# A helical minibinder against acyl carrier protein

Target, acyl carrier protein: MNMADDVRELLKKHFWEMADDSSLSTGKQSTLPEDACEFFEEYAEKFHVDMASFNFRRYFPNEGIRFLPNAILPKYLQTDHHEPEPLTVNMLIESAKAGRWLYG

Starting binder, 91 residues: SMIEKFLRLFEEVMEVYEENSDTIEAMGISFRDFVERALDNGRERFEDDLDKRLRKYRGQLSDDELRRLRREKMDEADDEIDRLREEYLGN

This is the structural model for those sequences.
Amino acid sequence: MNMADDVRELLKKHFWEMADDSSLSTGKQSTLPEDACEFFEEYAEKFHVDMASFNFRRYFPNEGIRFLPNAILPKYLQTDHHEPEPLTVNMLIESAKAGRWLYG
Amino acid sequence: SMIEKFLRLFEEVMEVYEENSDTIEAMGISFRDFVERALDNGRERFEDDLDKRLRKYRGQLSDDELRRLRREKMDEADDEIDRLREEYLGN
């Protein structure tokens, strides 16, 4: 059984065929954050990946409410000002091989 | 569903107004302005989300079918926006 192929197949189930250097979070192949969450749940379970270090908002920063300052917004609605970090298929494959998320 | 997400977000934004109306008014944003901005924010997000969701069907549906589906979903969102505008602003 090829773990890399199994990860690619799970991605295709949730999304579409993605190259190993394609990103779920940036570029023209970027995914909807809610759909990515569903994928990560199945991915962690299927490949036994410890996701304790996984920082979702690093890759999928909150858009927030553009006309309101963060000071009056609850944390889950606050705007993240950093650029999304790429979350590539290669990162998913390597983390699955390691049994834990490697990239924070 | 995407409509349920839109409605939930709008409701949460209106709760922010309810809790912070003095501050928001001091920023120069009237209640009417706030409702319109919240609807605009929700529509823009709905449209972006829809475009991402439709990407899944590019190999399955023709360009014309995708365009028609997109228009149908945006019309649904705009109907909800009209209903909310009337509910909150009395139009």

The site on the target is mostly loops. One stretch runs from Glu63 and Gly64 through Ile65, Arg66, Phe67, Leu68 and Pro69 to Ile72 and Leu73, followed by helical Tyr76 and Leu77. Another region combines Trp16 and the Gly27 to Leu32 loop with helical Glu34 and Asp35. The binder meets these surfaces with its first and second helices.

All structures and binding effects described here are computed, not measured. Each step mutates the working design, the best so far, and is compared with it. Mutations always refer to the binder.

## Step 1: p.Lys5Tyr/p.Asn20Lys/p.Phe34Ile

With p.Lys5Tyr/p.Asn20Lys/p.Phe34Ile, predicted binding is essentially unchanged. In the first helix, Tyr5 gives up lysine's salt bridge to target Glu34, and Lys20 only grazes target Ile72. In the second, Ile34 largely withdraws from target Phe67 and Leu68. New contacts, including binder Val13 and Asn41 against target Phe67, may compensate. The starting binder remains the working design.

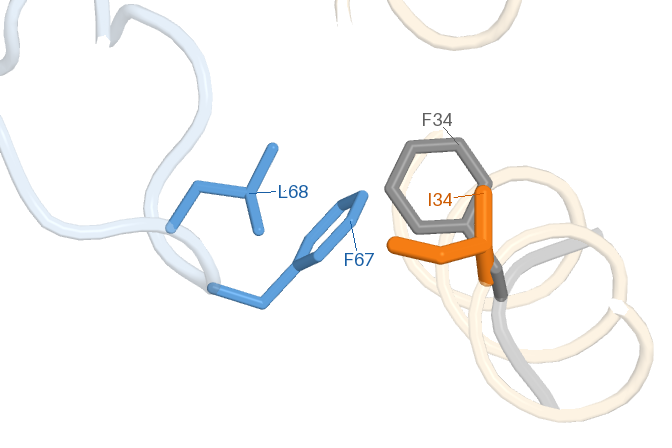
The p.Phe34Ile mutation beside target Phe67 and Leu68, with the old side chain gray, the new one orange and target residues blue. The close-ups each come from a single predicted structure, whose polar contacts are dashed; only those that persist from model to model count as bonds in the text.

## Step 2: p.Glu12Gln/p.Met27Lys/p.Phe34Leu

The combination p.Glu12Gln/p.Met27Lys/p.Phe34Leu leaves predicted binding about the same. Gln12 shifts from target Tyr76 to Leu77, while Leu34 preserves the contacts with target Phe67 and Leu68. Lys27 still lies against target Pro69, plausibly because its long hydrocarbon stem can stand in for methionine. These mutations are not kept.

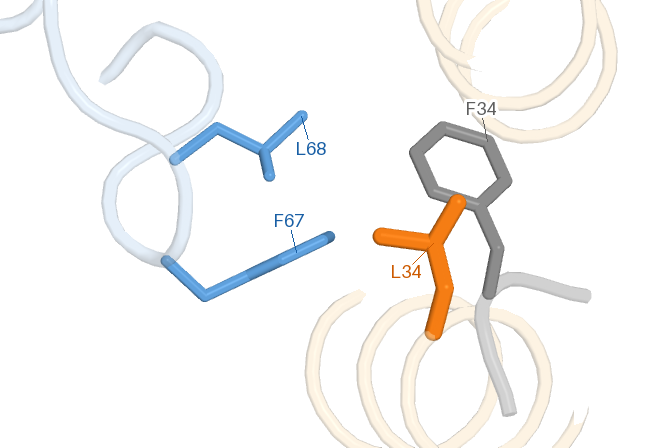
The p.Phe34Leu mutation with target Phe67 and Leu68.

## Step 3: p.Arg37Met/p.Asn41Gln

Predicted binding is improved by p.Arg37Met/p.Asn41Gln, both in the second helix. Met37 covers target Phe67 as arginine did, but without a charge. Asn41 only skimmed the target loop; Gln41, one methylene longer, hydrogen bonds to the backbone of target Gly64 and Arg66 and nestles against Ile65 and Arg66. That reach is a likely source of the gain, although neither mutation is tested alone. Both enter the working design.

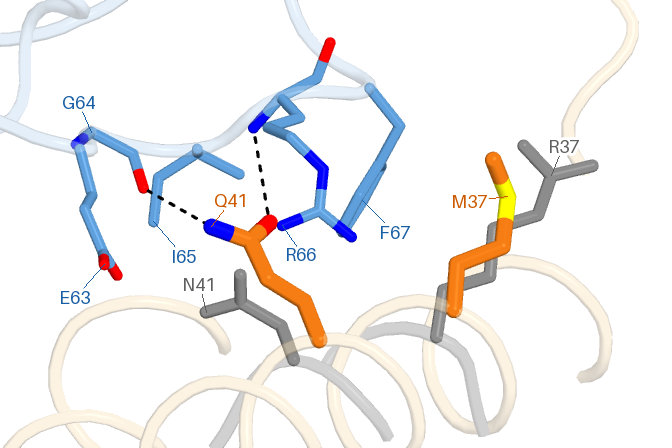
The p.Asn41Gln and p.Arg37Met mutations along target Glu63 to Phe67.

## Step 4: p.Met27Phe/p.Met37Val

After p.Met27Phe/p.Met37Val, predicted binding is reduced. Phe27 fails to hold methionine's contact with target Pro69. The shorter Val37 still meets target Phe67, but binder Gln41 loses its hydrogen bond to target Gly64, and binder Ile24 leaves target Leu68. The flexible methionines may fit this loop better, and both stay.

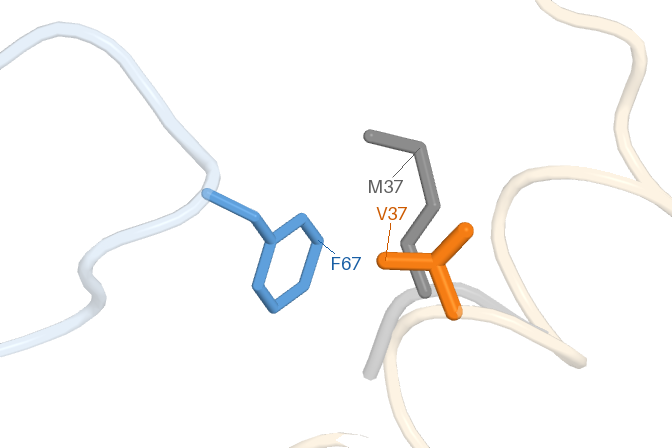
The p.Met37Val mutation beside target Phe67.

## Step 5: p.Val13Ile/p.Asp49Met

Introducing p.Val13Ile/p.Asp49Met leaves predicted binding roughly unchanged. Ile13 rests on target Ile65 and Met49 on target Leu32, just as their predecessors did. Binder Arg45 gains a salt bridge to target Glu34, while several first-helix contacts lapse. The extra hydrophobic bulk brings no evident benefit and is not retained.

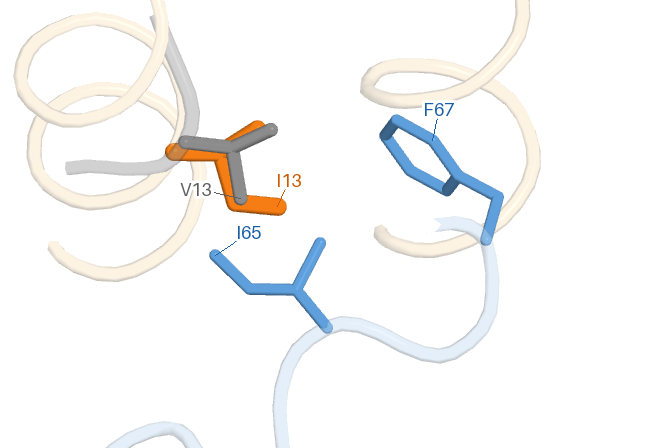
The p.Val13Ile mutation near target Ile65 and Phe67.

## Step 6: p.Met27Gly/p.Ala38Leu/p.Gln41Tyr

The triple mutation p.Met27Gly/p.Ala38Leu/p.Gln41Tyr reduces predicted binding. Gly27 has no side chain to offer target Pro69, and glycine tends to destabilize helices. Leu38 and Tyr41 both add packing against target Phe67, but Tyr41 keeps only the backbone hydrogen bond to target Gly64, losing that to Arg66. The added packing apparently cannot cover the losses, and the working design stands.

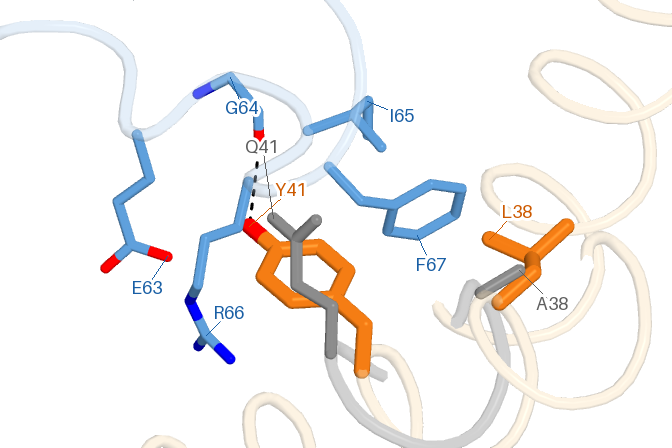
The p.Gln41Tyr and p.Ala38Leu mutations along target Glu63 to Phe67.

## Step 7: p.Arg45Phe/p.Lys56Phe

Predicted binding is reduced with p.Arg45Phe/p.Lys56Phe. Phe45 lies against target Glu63 and Gly64 but cannot reproduce arginine's salt bridge to Glu63. Phe56 takes over lysine's contact with target Trp16, while binder Arg55 loses its own, and binder Arg53 parts from target Asp35. Removing positive charges near an acidic surface may be the cost. The pair is discarded.

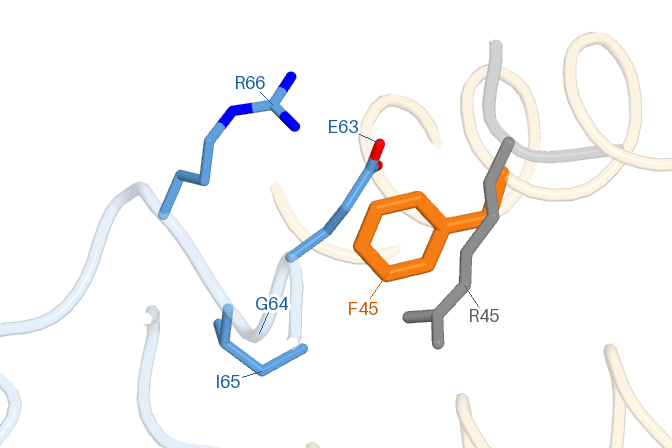
The p.Arg45Phe mutation facing target Glu63 to Arg66.

## Step 8: p.Ile24Leu/p.Glu44Lys/p.Arg53His

With p.Ile24Leu/p.Glu44Lys/p.Arg53His, predicted binding is again reduced. Ile24 sat against target Leu68 and Ile72, whereas its differently branched isomer only brushes Leu68. Lys44 removes a salt bridge to target Arg66 and puts a positive charge in place of a negative one. His53 loses the bridge to target Asp35 and most contact with Leu32. These effects cannot be separated, and none of the mutations is kept.

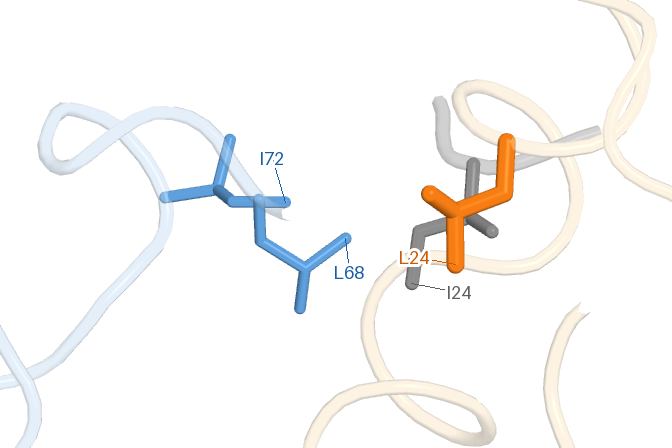
The p.Ile24Leu mutation beside target Leu68 and Ile72.

## Step 9: p.Arg55Leu/p.Lys56Tyr

For p.Arg55Leu/p.Lys56Tyr, predicted binding is about unchanged. Leu55 abandons arginine's packing against target Trp16 and its hydrogen bonds to Lys28 and Ser30. Tyr56 keeps contact with target Trp16 and adds hydrogen bonds to Asp35 and the Leu32 backbone, while new salt bridges form elsewhere. One polar network seems to replace another, and the working design stays as it is.

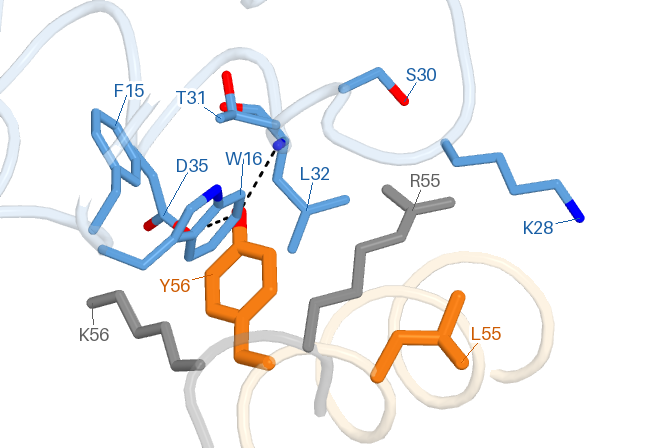
The p.Lys56Tyr and p.Arg55Leu mutations among target Trp16, Lys28, Ser30, Leu32 and Asp35.

## Step 10: p.Glu12Met/p.Phe34Glu/p.Arg53Ser

The set p.Glu12Met/p.Phe34Glu/p.Arg53Ser gives reduced predicted binding. Met12 spans target Tyr76 and Leu77, but the binder's new Glu34 loses target Leu68 and sets a carboxylate against Phe67, where shedding water is probably costly. Ser53 scarcely reaches target Leu32, and its predecessor's salt bridge to target Asp35 passes to binder Lys56. The set is dropped.

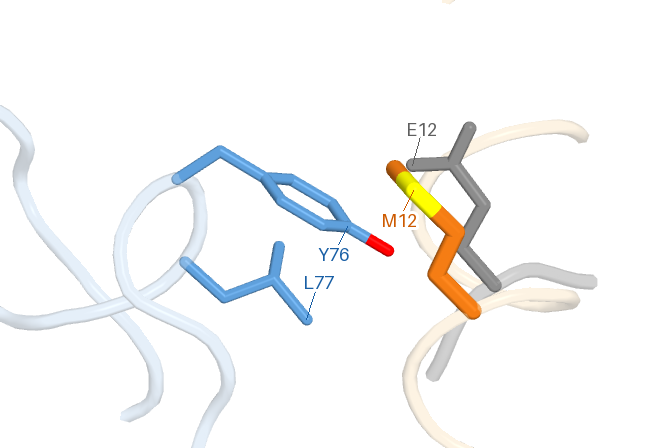
The p.Glu12Met mutation beside target Tyr76 and Leu77.

## Step 11: p.Met37Trp/p.Lys56Met

Predicted binding is sharply reduced by p.Met37Trp/p.Lys56Met. Met37 and Lys56 lay against target Phe67 and Trp16, respectively, but the mutant cannot be placed reliably on the target, so there are no new contacts to interpret. Crowding by tryptophan or the loss of lysine's charge are only conjectures. Neither mutation is kept.

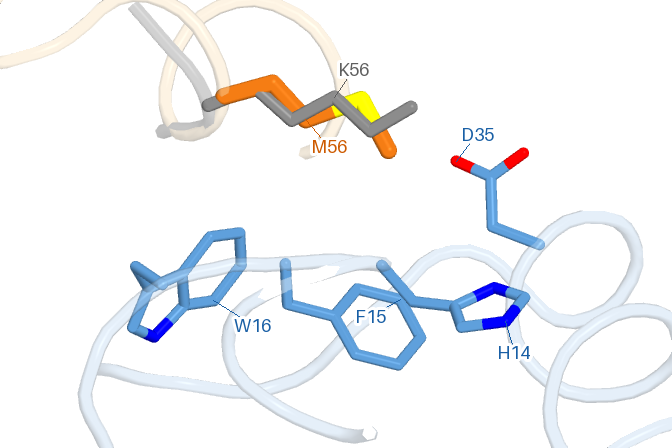
The p.Lys56Met mutation with target His14, Phe15, Trp16 and Asp35.

## Step 12: p.Val16Met/p.Asn20Val/p.Met27Val

Three first-helix mutations, p.Val16Met/p.Asn20Val/p.Met27Val, reduce predicted binding. Met16 extends valine's contact with target Leu73 to Leu68 and Leu77. However, Val20 and binder Ile24 both retreat from target Ile72, and Val27 loses target Pro69. Every variant so far that gives up Pro69 has fared worse, though always with other mutations present. The working design is retained.

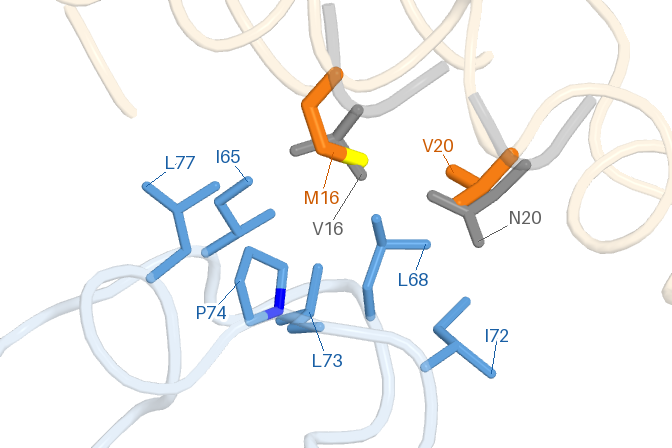
The p.Val16Met and p.Asn20Val mutations near target Leu68, Ile72, Leu73 and Leu77.

## Step 13: p.Val13Ile/p.Gln60Arg

Predicted binding is essentially unchanged with p.Val13Ile/p.Gln60Arg. Ile13 again matches valine's contact with target Ile65, and position 60 has no lasting contact as either glutamine or arginine. Together with step 5, this suggests that position 13 accepts either branched residue. Neither mutation is adopted.

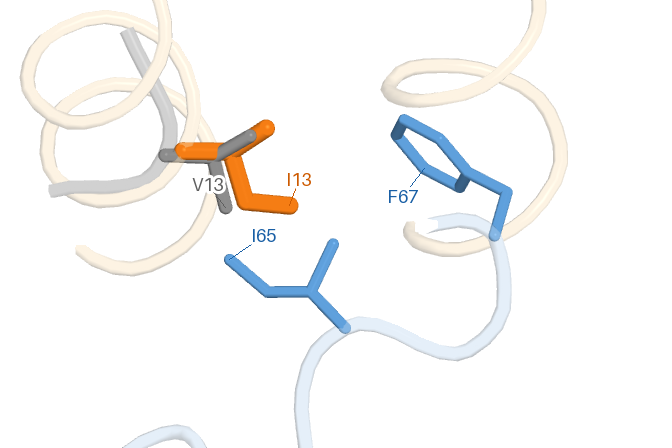
The p.Val13Ile mutation with target Ile65 and Phe67.

## Step 14: p.Leu9Phe/p.Lys56Arg/p.Gly59Ser

With p.Leu9Phe/p.Lys56Arg/p.Gly59Ser, predicted binding is improved. The direct contacts explain little: Phe9 just reaches target Gly64, Arg56 touches target Trp16 more lightly than lysine did and grazes Asp35, and Ser59 stays clear. Elsewhere, binder Val16 gains target Ile65, binder Arg55 settles against target Lys28, and binder Arg58 hydrogen bonds to target Gln29, although binder Arg53 loses its bridge to target Asp35. Replacing glycine may steady the second helix. All three mutations join the working design.

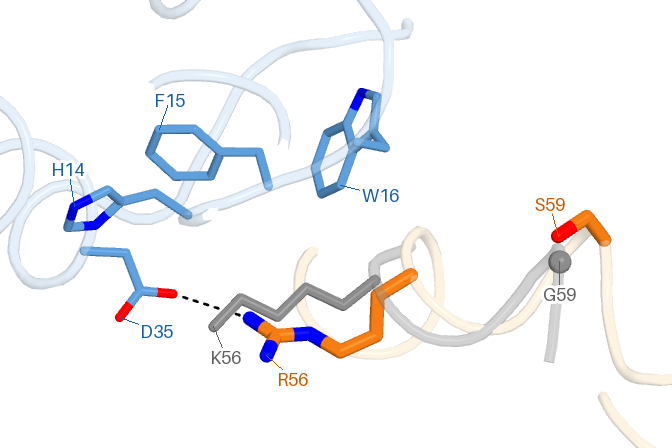
The p.Lys56Arg and p.Gly59Ser mutations near target His14, Phe15, Trp16 and Asp35.

## Step 15: p.Met37Gln/p.Asp49Ala

The pair p.Met37Gln/p.Asp49Ala leaves predicted binding about where it was. Gln37, unbranched near the backbone like methionine, still covers target Phe67. Ala49 keeps contact with target Leu32 and removes a negative charge near target Glu34. The bridge from binder Arg53 to target Asp35 returns, but binder Val16 and Arg55 lose contacts, perhaps cancelling the benefit. The pair is not carried forward.

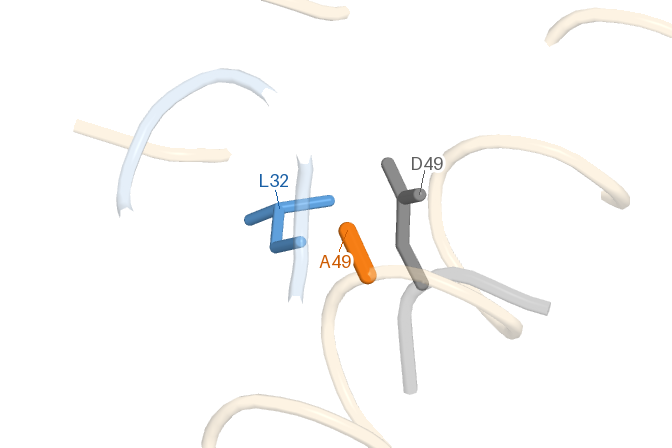
The p.Asp49Ala mutation beside target Leu32.

## Step 16: p.Glu44Ala/p.Arg53Glu

Predicted binding is improved with p.Glu44Ala/p.Arg53Glu. The contacts do not explain this: Ala44 surrenders the salt bridge to target Arg66, and Glu53 trades packing against target Leu32 for a like charge near Asp35. Alanine's helix preference, or pairing of Glu53 with basic residues on its own helix, might contribute. The result also cautions against blaming lost salt bridges for steps 8 and 10. Both mutations enter the working design.

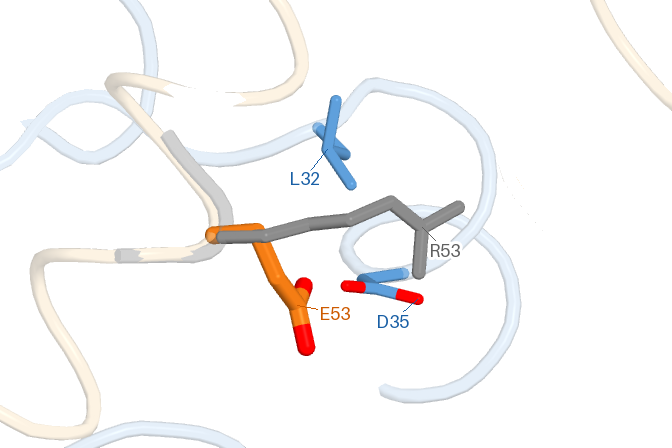
The p.Arg53Glu mutation near target Leu32 and Asp35.

## Step 17: p.Lys5Asn/p.Phe34Trp/p.Arg55Lys

After p.Lys5Asn/p.Phe34Trp/p.Arg55Lys, predicted binding is greatly reduced. Asn5 loses the salt bridge to target Glu34. Lys55 keeps arginine's hydrogen bonds and its contact with target Trp16, but not its packing against Lys28. Trp34 still meets target Phe67 and Leu68, while binder Ile24 loses Leu68. These modest changes hardly account for so large a drop. Since positions 5 and 55 tolerated replacement earlier, tryptophan's bulk is a suspect, though unproven. The mutations are discarded.

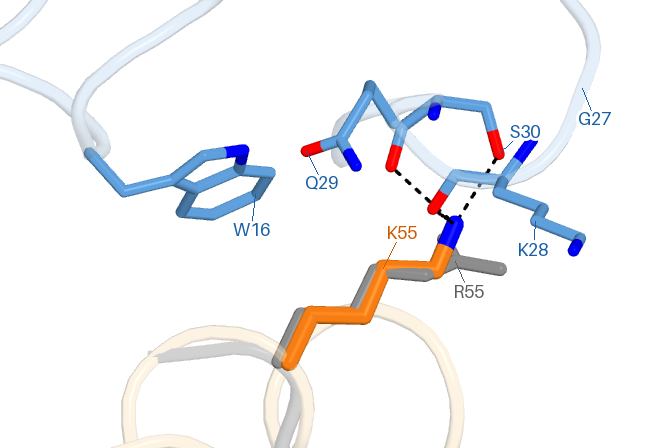
The p.Arg55Lys mutation with target Trp16 and the Gly27 to Ser30 loop.

## Step 18: p.Phe9Leu/p.Glu12Tyr

The mutations p.Phe9Leu/p.Glu12Tyr reduce predicted binding. Restoring Leu9 removes a light touch on target Gly64, Tyr12 loses glutamate's marginal contact with target Tyr76 and Leu77, and binder Gln41 slips off target Ile65. Phe9 may help support that part of the interface, but its reversal is not tested alone. The working design is kept.

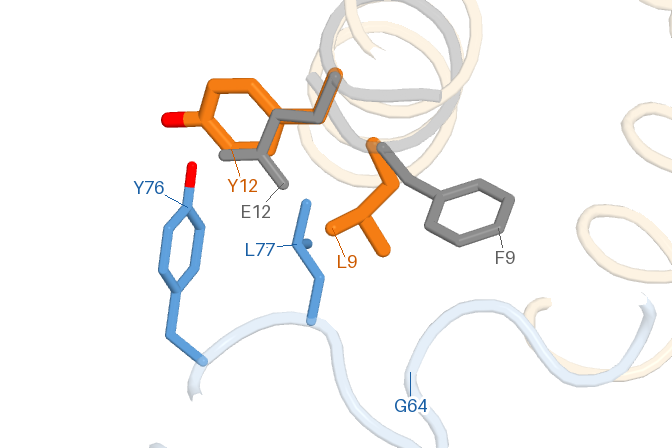
The p.Glu12Tyr and p.Phe9Leu mutations with target Gly64, Tyr76 and Leu77.

## The resulting design

The best design is that of step 16: SMIEKFLRFFEEVMEVYEENSDTIEAMGISFRDFVEMALDQGRARFEDDLDKELRRYRSQLSDDELRRLRREKMDEADDEIDRLREEYLGN

It carries p.Leu9Phe/p.Arg37Met/p.Asn41Gln/p.Glu44Ala/p.Arg53Glu/p.Lys56Arg/p.Gly59Ser. Its predicted binding is greatly improved over the start, and its interface is modelled with confidence. In this model, binder Arg56 lies against target Trp16, forms a salt bridge with Asp35 and hydrogen bonds to the His14 backbone.

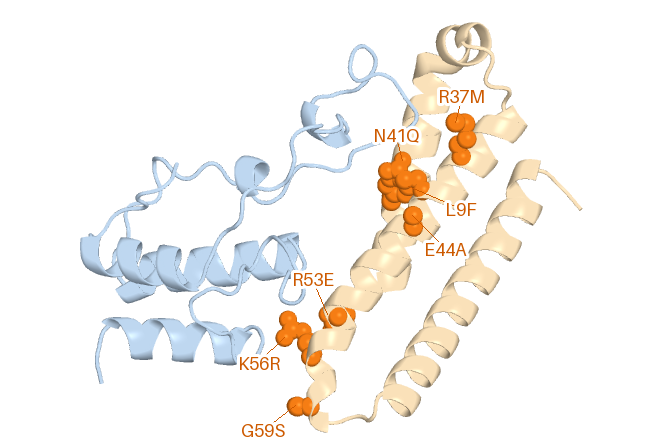
The whole final complex, with the target pale blue, the binder pale orange and side chains that differ from the start as orange spheres.

## What the target wants from a binder

The predictions favor moderately sized hydrophobic side chains along the target's Ile65 to Leu73 stretch, supplied by binder Val13, Val16, Ile24, Met27, Phe34 and Met37. Position 27 appears to need a long, flexible chain that reaches target Pro69. Position 34 tolerates leucine or isoleucine, and position 37 glutamine.

Among polar contacts, they favor binder Gln41 for the backbone of target Gly64 and Arg66, and binder Arg45 opposite target Glu63. Binder Arg55, Arg56 and Arg58 suit the region around target Trp16, Lys28 to Ser30 and Asp35, although the Leu55 and Tyr56 pair performed comparably in an earlier design. The original salt bridges from positions 44 and 53 appear dispensable.

The predictions argue against tryptophan at binder positions 34 or 37, a carboxylate at 34, short or rigid residues at 27, and aromatic replacements for Gln41 or Arg45. Because every step combines mutations, these preferences are inferences from combinations rather than effects of single residues.